# Side-chain replacements in a nanobody directed at a YdhG-like protein

A helical tyrosine, the only one in the site, marked the surface examined here on a YdhG-like domain-containing protein from Cytophagia. The binder was a nanobody (VHH). All structures and outcomes below were predicted by computation, and none was measured in an experiment.

Target sequence: MVEYADADDFLASQTPEIRQLLSYVRQLVMVAHPKMRERFMYNNTLFFMCLDYVCYFGKIQKTKGVEIAFVKGFLLKDEAGVLESKGRKIIRGMTFQNLKDFQAREEAFLEVLQEAILLNETQPQKTFAKIMFERRKK

Starting nanobody: QLQLVESGGGLVQAGGSMRLSCAASGTIEHKTLGWHRQAPGKQRELVAKILGDVQFYDDSVKGRFTISRDNTKNTVYLQMNSLKVEDTAVYYCAALGLMGRLQRYWGQGTQVTVSS

Predicted starting complex, target first:
Amino acid sequence: MVEYADADDFLASQTPEIRQLLSYVRQLVMVAHPKMRERFMYNNTLFFMCLDYVCYFGKIQKTKGVEIAFVKGFLLKDEAGVLESKGRKIIRGMTFQNLKDFQAREEAFLEVLQEAILLNETQPQKTFAKIMFERRKK
Amino acid sequence: QLQLVESGGGLVQAGGSMRLSCAASGTIEHKTLGWHRQAPGKQRELVAKILGDVQFYDDSVKGRFTISRDNTKNTVYLQMNSLKVEDTAVYYCAALGLMGRLQRYWGQGTQVTVSS
Repeated sequence: MVEYADADDFLASQTPEIRQLLSYVRQLVMVAHPKMRERFMYNNTLFFMCLDYVCYFGKIQKTKGVEIAFVKGFLLKDEAGVLESKGRKIIRGMTFQNLKDFQAREEAFLEVLQEAILLNETQPQKTFAKIMFERRKK
Repeated sequence: QLQLVESGGGLVQAGGSMRLSCAASGTIEHKTLGWHRQAPGKQRELVAKILGDVQFYDDSVKGRFTISRDNTKNTVYLQMNSLKVEDTAVYYCAALGLMGRLQRYWGQGTQVTVSS
């Protein structure tokens, strides 16, 4: 597997349709809060952080789309019921085929994103690291 | 409460150019900004969005229209080149505030009429 040096190179390596989707969502997430930061990690994973981890670009499948996954998804109310567990206990996500699919559900995504940011602001003791540590005990 | 005021619309001949401006009463940072249009008898449709330095355009205007912003003036622009009669519409400035609760803001609209 090719490991890219940064997020720009990773996005440039994608097909035009996936690159358009990822570039749009990356910018949307980054402008959502002045303290939002991105962190490009091993295995070409782009994380977004606002006081703590918020979400990341998950599995990329040319025919099935891209998952955008929330690291504390199980704690989100998700009033619209749009998050998928896919058998995971903690992480939840939304999968988008392309940019037009994302734009059709953009407001639902933004509501979840705002809830995730608010969670970090109002419950700073529930860090992702601590949640993962406590999961190990079980 | 953010207010948006469009200006720059009017009558223009096909093939011509026009620049729309949208003045905001407060900061446009950390907001998605866009232009929509509504032609007679049609639904309002997205024309262009700008998210930081990333621009999105409807296929009907790609290569002809350019969205931009000036954060120091809290202003969003739409440069329209190579105008066609089918571009005739009321053009609306829109913003979506992303900090805290989502809030959407619309301007009053400005008429753009393209004559043959």

Numbering ran sequentially along each chain, without an antibody scheme, and residues belong to the nanobody unless assigned to the target. Each candidate was made from, and compared with, the best design so far, termed the reference.

## Candidate 1

This candidate carried phenylalanine in place of His30 (CDR1), glutamine in place of Phe56 (CDR2) and histidine in place of Gly100 (CDR3). His30 had rested on target Pro34 and Phe56 on target Tyr24 and Leu99, while the Gly100 backbone had hydrogen-bonded to target Gln114.

For predicted binding, the combination was about neutral, and it was not kept. Phe30 reached target His33 and Pro34, Gln56 traded packing for a hydrogen bond to target Gln103, and His100 lost the backbone bond. Gains and losses may have cancelled.

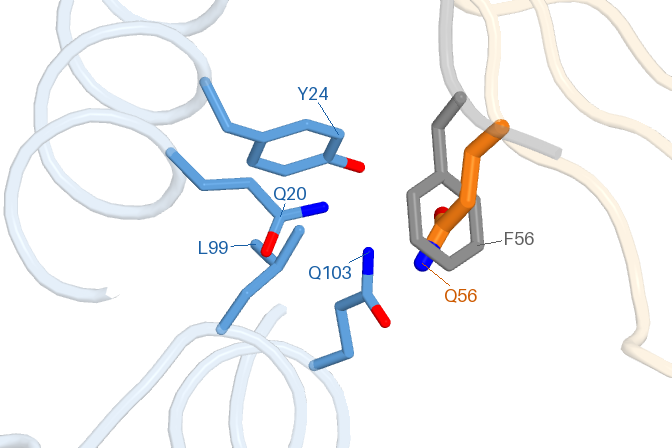
Glutamine in place of Phe56 beside target Gln20, Tyr24, Leu99 and Gln103, with the old side chain gray, the new one orange and target residues blue. Dashes in these pictures mark polar contacts in a single prediction; the text goes by what most predictions agree on, which may be fewer bonds.

## Candidate 2

Histidine was introduced in place of Gly52 (CDR2), which had grazed target Gln27 and Val31, and leucine in place of Met99 (CDR3), which had lain against target Pro34.

The verdict was reduced predicted binding, and the reference stood. No reliable pose emerged, so contacts could not explain the loss.

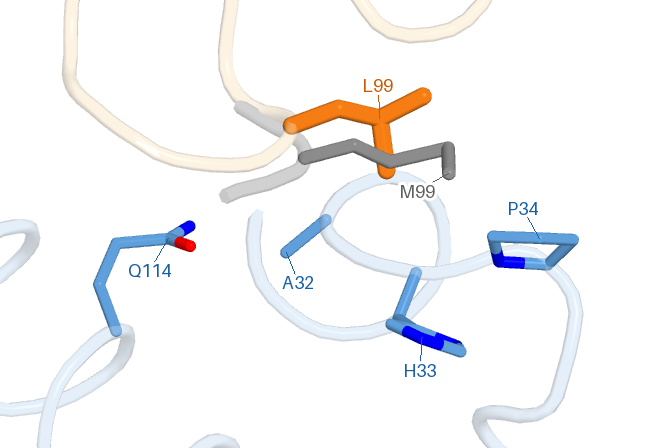
Leucine in place of Met99, with target Ala32, His33, Pro34 and Gln114.

## Candidate 3

CDR3 received arginine in place of Gly97, which had no stable target contact, and glutamine in place of Met99, the neighbor of target Pro34.

In summary, the pair was a predicted improvement and became the reference. Gln99 hydrogen-bonded to the backbone of target Val31 and met target Ala32 and His33, whereas Arg97 found no lasting partner. Lys49 switched its hydrogen bond from target Tyr24 to target Gln103. The glutamine amide plausibly helped, although an indirect effect of Arg97 remained possible.

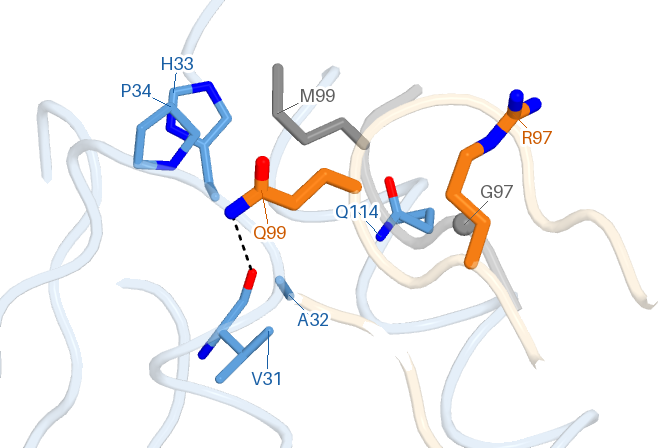
Glutamine in place of Met99 and arginine in place of Gly97, with target Val31, Ala32, His33, Pro34 and Gln114.

## Candidate 4

Isoleucine was put in place of both Leu96 and Leu98 (CDR3). Leu96 had brushed target Leu110. Leu98 had nestled against target Leu28, Val31 and Leu110, its backbone hydrogen-bonded to target Gln114.

The variant brought no clear gain or loss in modelled binding and was set aside. Ile98 reproduced the leucine's contacts and Ile96 stayed peripheral, suggesting that this hydrophobic patch accepted either isomer.

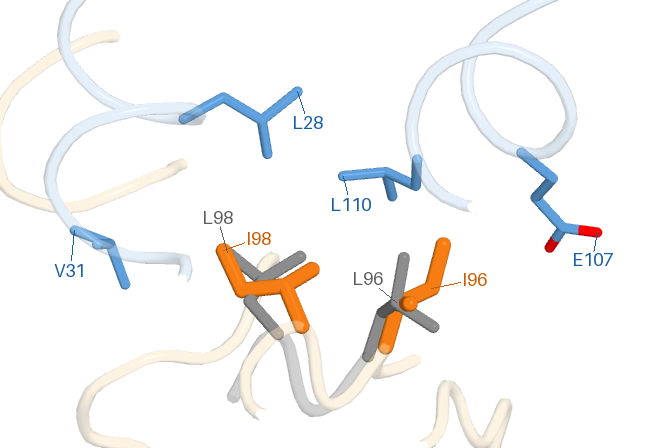
Isoleucine in place of Leu98 and Leu96, with target Leu28, Val31, Glu107 and Leu110.

## Candidate 5

The replacements were valine in place of Thr32 (CDR1), asparagine in place of Lys49 (CDR2) and tyrosine in place of Leu98. Thr32 had skimmed target Tyr24, Leu28 and Glu106, and Leu98 had occupied the hydrophobic patch. Lys49 had contacted target Tyr24 and Gln103 and formed a salt bridge with target Glu106.

Predicted binding went down sharply, and the reference stood. No dependable pose was obtained. Short, neutral asparagine could not have preserved the salt bridge, and tyrosine may have crowded the patch, but neither effect was isolated.

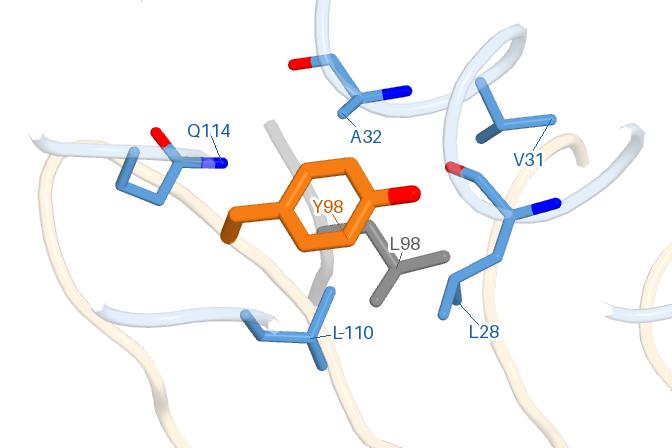
Tyrosine in place of Leu98, laid onto the earlier design's pose, with target Leu28, Val31, Ala32, Leu110 and Gln114.

## Candidate 6

The sole replacement was glycine in place of Arg101 (CDR3), which had made no persistent target contact.

For predicted binding, it was beneficial and was carried forward. Gly101 only grazed target Gln114, and a salt bridge from framework Asp59 to target Lys100 disappeared, so contacts did not explain the gain. Glycine may have eased the loop's turn.

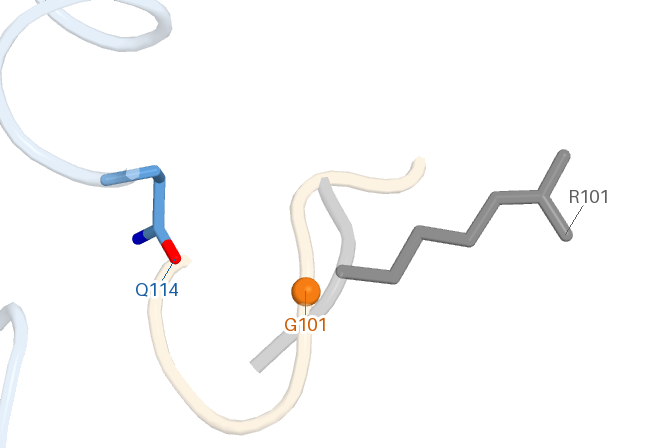
Glycine in place of Arg101, with target Gln114.

## Candidate 7

CDR3 received arginine in place of Leu102 and threonine in place of Arg104. Leu102 had lain across target Leu110, Glu111 and Gln114, and Arg104 had formed a salt bridge with target Glu107.

The verdict was greatly reduced predicted binding, and both were discarded. The nanobody could not be placed reliably. Losing a nonpolar contact and a charge pair together was a plausible cause.

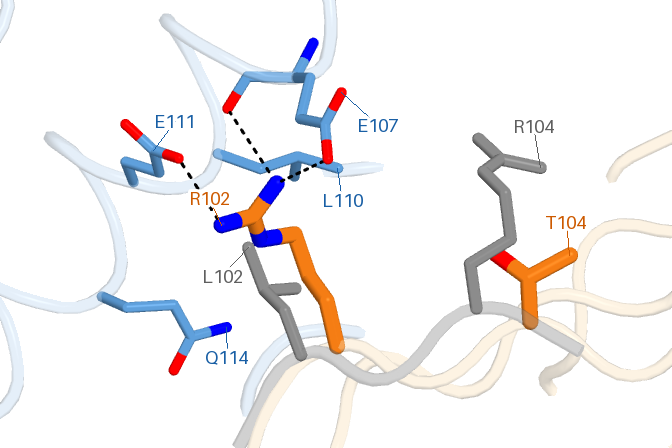
Arginine in place of Leu102 and threonine in place of Arg104, with target Glu107, Leu110, Glu111 and Gln114.

## Candidate 8

Asparagine was tried in place of His30, which by then leaned on target Val31.

In summary, this was a predicted setback, and histidine stayed. Asn30 scarcely reached target Val31, and the lost packing apparently outweighed the return of the Asp59 salt bridge.

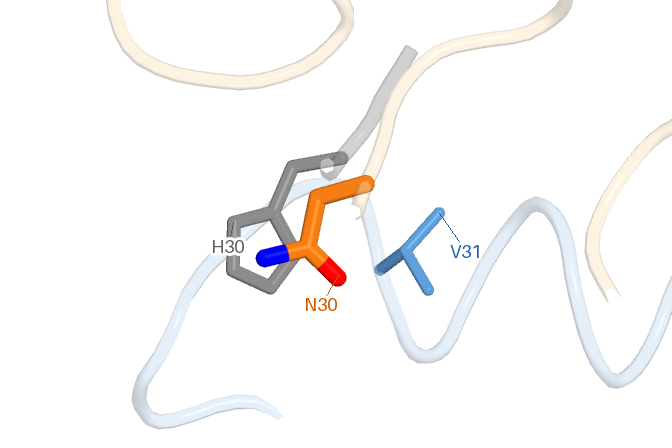
Asparagine in place of His30, with target Val31.

## Candidate 9

This candidate had isoleucine in place of Thr32 and methionine in place of Gln99. Thr32 had made only glancing contacts, while Gln99 had hydrogen-bonded to the backbone of target Val31 and touched target Ala32.

The variant was predicted to bind worse and was dropped. Ile32 pressed against target Leu28 and Met99 against target His33 and Pro34, but the glutamine's hydrogen bond was gone and Lys49 left target Gln103 for target Tyr24. The added packing seemingly did not compensate.

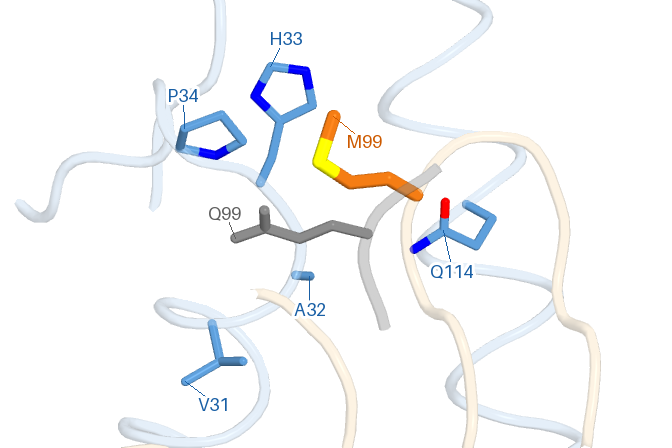
Methionine in place of Gln99, with target Val31, Ala32, His33, Pro34 and Gln114.

## Candidate 10

Methionine was put in place of Thr32, which had lain just within reach of target Tyr24, Leu28 and Glu106.

Computed binding went down, leaving the reference unchanged. Met32 settled against target Glu106, the salt-bridge partner of Lys49, and that lysine lost its hydrogen bond to target Gln103. The longer side chain probably disturbed this polar cluster.

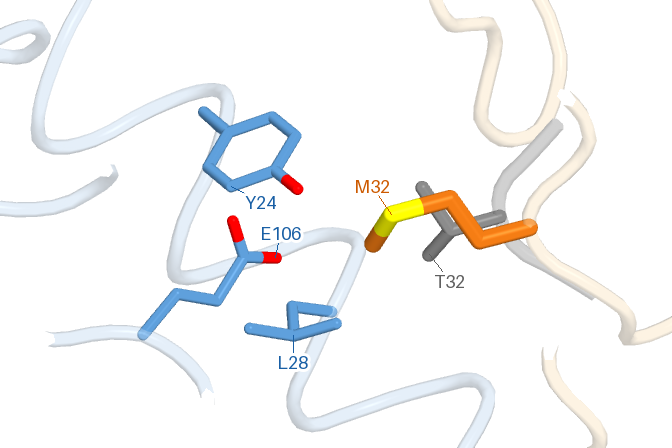
Methionine in place of Thr32, with target Tyr24, Leu28 and Glu106.

## Candidate 11

CDR2 received isoleucine in place of Val54, which had rested on target Ser23 and Tyr24, and threonine in place of Gln55, which had brushed target Gln20.

For modelled binding, the pair was beneficial and entered the reference. Ile54 extended the packing to target Gln27, while Thr55 remained marginal. Isoleucine's extra carbon may have covered the helix better, although the replacements were not tested separately.

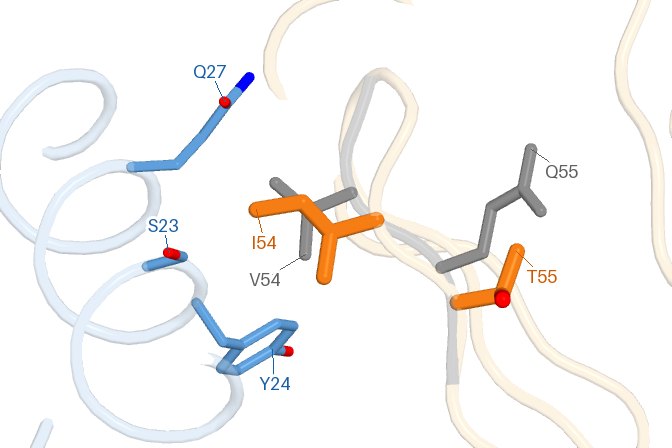
Isoleucine in place of Val54 and threonine in place of Gln55, with target Ser23, Tyr24 and Gln27.

## Candidate 12

The replacements were tyrosine in place of Leu98, phenylalanine in place of Gln99 and tryptophan in place of Arg104. The old residues had engaged, respectively, the target's hydrophobic patch, its Val31 backbone and Pro34, and its Glu107.

The verdict was much weaker predicted binding, and none was kept. No trustworthy pose emerged. Tyr98, shared with candidate 5, was suspect for its bulk and polar hydroxyl, but was never examined alone.

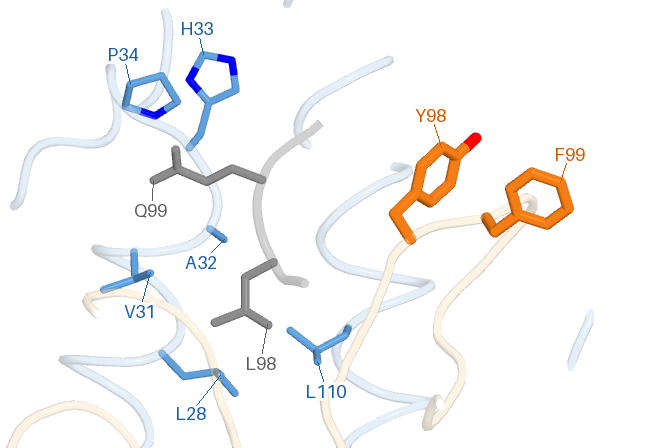
Tyrosine in place of Leu98 and phenylalanine in place of Gln99, laid onto the earlier design's pose, with target Leu28, Val31, Ala32, His33, Pro34 and Leu110.

## Candidate 13

This candidate combined asparagine in place of His30, valine in place of Thr32 and histidine in place of Gly52. All had touched the target lightly: His30 at its Val31, Thr32 at its Tyr24, Leu28 and Glu106, and Gly52 at its Gln27.

In summary, the change was predicted to be roughly neutral and was not adopted. Asn30 settled on target Val31, Val32 stayed marginal and His52 hydrogen-bonded to target Gln27. Loss of the Arg104 salt bridge may have offset the gains.

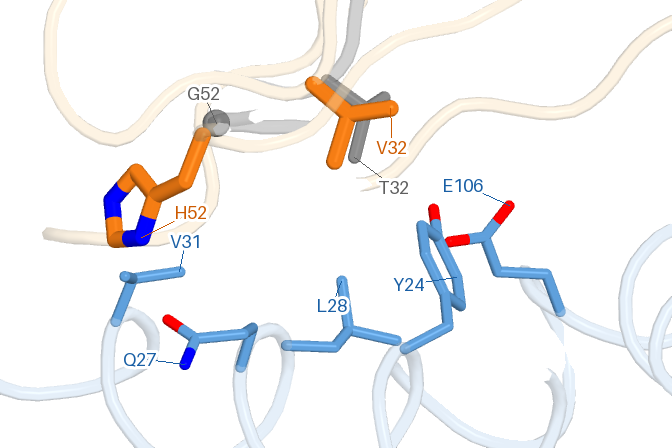
Valine in place of Thr32 and histidine in place of Gly52, with target Tyr24, Gln27, Leu28, Val31 and Glu106.

## Candidate 14

Asparagine in place of His30 and valine in place of Thr32, both at lightly engaged positions, were joined by phenylalanine in place of Gln99. The glutamine had bonded to the backbone of target Val31 and touched target Pro34.

The variant was predicted to bind better and was kept. Phe99 lay against target His33 and Pro34, Asn30 met target Val31, and Val32 remained peripheral. Comparison with candidate 13 pointed to Phe99, whose ring plausibly suited the two target rings, though that candidate also differed at position 52.

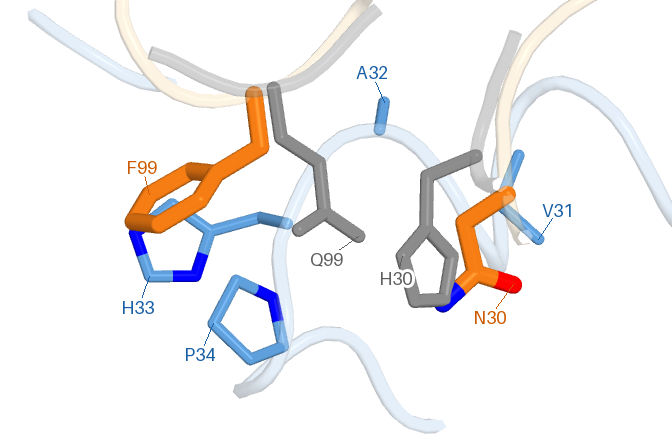
Phenylalanine in place of Gln99 and asparagine in place of His30, with target Val31, Ala32, His33 and Pro34.

## Candidate 15

Valine was introduced in place of Asn30, which had contacted target Val31, and methionine in place of Leu102, which had spanned target Leu110, Glu111 and Gln114.

Expected binding fell steeply, and the reference stood. Met102 kept the same partners, but Val30 lost steady contact and Leu98 slipped off target Leu28, while Lys31 and Ile54 gained packing. These modest shifts did not readily explain so large a loss.

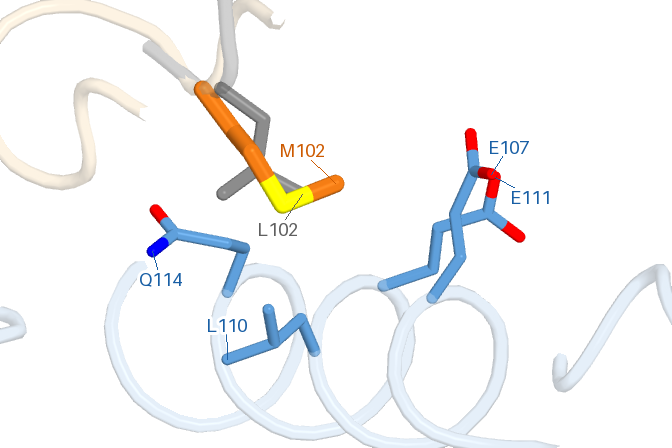
Methionine in place of Leu102, with target Glu107, Leu110, Glu111 and Gln114.

## Candidate 16

Tyrosine was put in place of both Leu51 and Gly52 (CDR2). Leu51 had sat among target Tyr24, Gln27 and Leu28, and Gly52 had skimmed target Gln27.

For predicted binding, the pair was strongly detrimental and was rejected. No convincing pose was found, perhaps because adjacent aromatic rings were too bulky to lie against the helix.

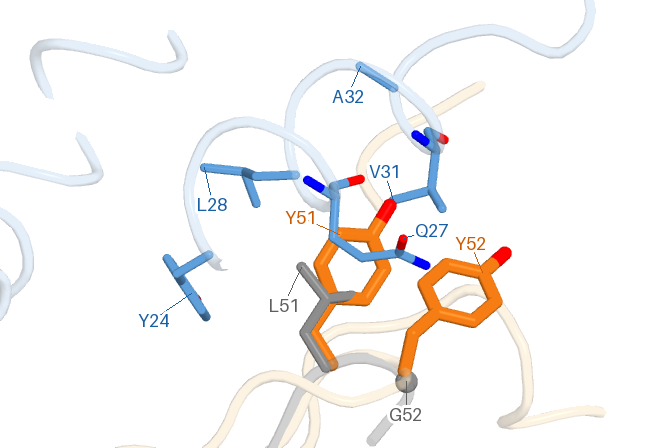
Tyrosine in place of Leu51 and Gly52, laid onto the earlier design's pose, with target Tyr24, Gln27, Leu28, Val31 and Ala32.

## Candidate 17

Valine was tried in place of Leu51, the partner of target Tyr24, Gln27 and Leu28.

The verdict was essentially unchanged predicted binding, so leucine stayed. Val51 held target Tyr24 and Gln27 and exchanged target Leu28 for target Val31, suggesting that a smaller aliphatic group could find comparable packing.

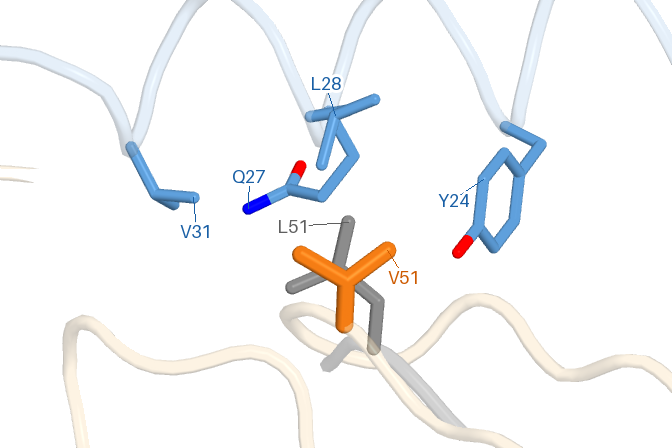
Valine in place of Leu51, with target Tyr24, Gln27, Leu28 and Val31.

## The resulting design and the target's preferences

Candidate 14 was the best overall, with a confidently modelled interface and far better predicted binding than the starting nanobody. It carried the new residues Asn30, Val32, Ile54, Thr55, Arg97, Phe99 and Gly101.

Final sequence: QLQLVESGGGLVQAGGSMRLSCAASGTIENKVLGWHRQAPGKQRELVAKILGDITFYDDSVKGRFTISRDNTKNTVYLQMNSLKVEDTAVYYCAALRLFGGLQRYWGQGTQVTVSS

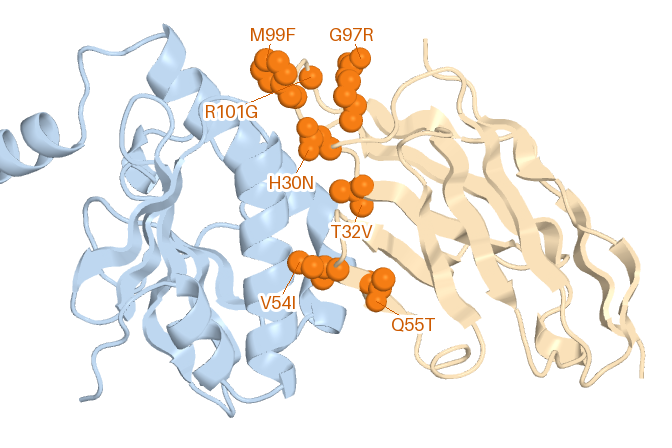
The final complex, with the target pale blue, the nanobody pale orange and side chains that differ from the start as orange spheres.

The predictions favored aliphatic side chains against the target's helices: Leu51 and Ile54 around target Tyr24, Leu98 on target Leu28, Val31 and Leu110, and Leu102 beside target Leu110, Glu111 and Gln114. Valine at 51 and isoleucine at 98 were tolerated. Aromatic rings suited the flanks, with Phe99 on target His33 and Pro34, and Phe56 on target Leu99, Lys100 and Gln103. Polar contacts completed the interface, linking Lys49 to target Gln103 and Glu106, Asp59 to target Lys100, and the Leu98 backbone to target Gln114.

The models also preferred glycine to arginine at 101 and a small residue at 32, while asparagine at 30 depended on context. They disfavored methionine at 32. On the less direct evidence of combined replacements, they also argued against tyrosine at 98, paired tyrosines at 51 and 52, and giving up Lys49 or Leu102.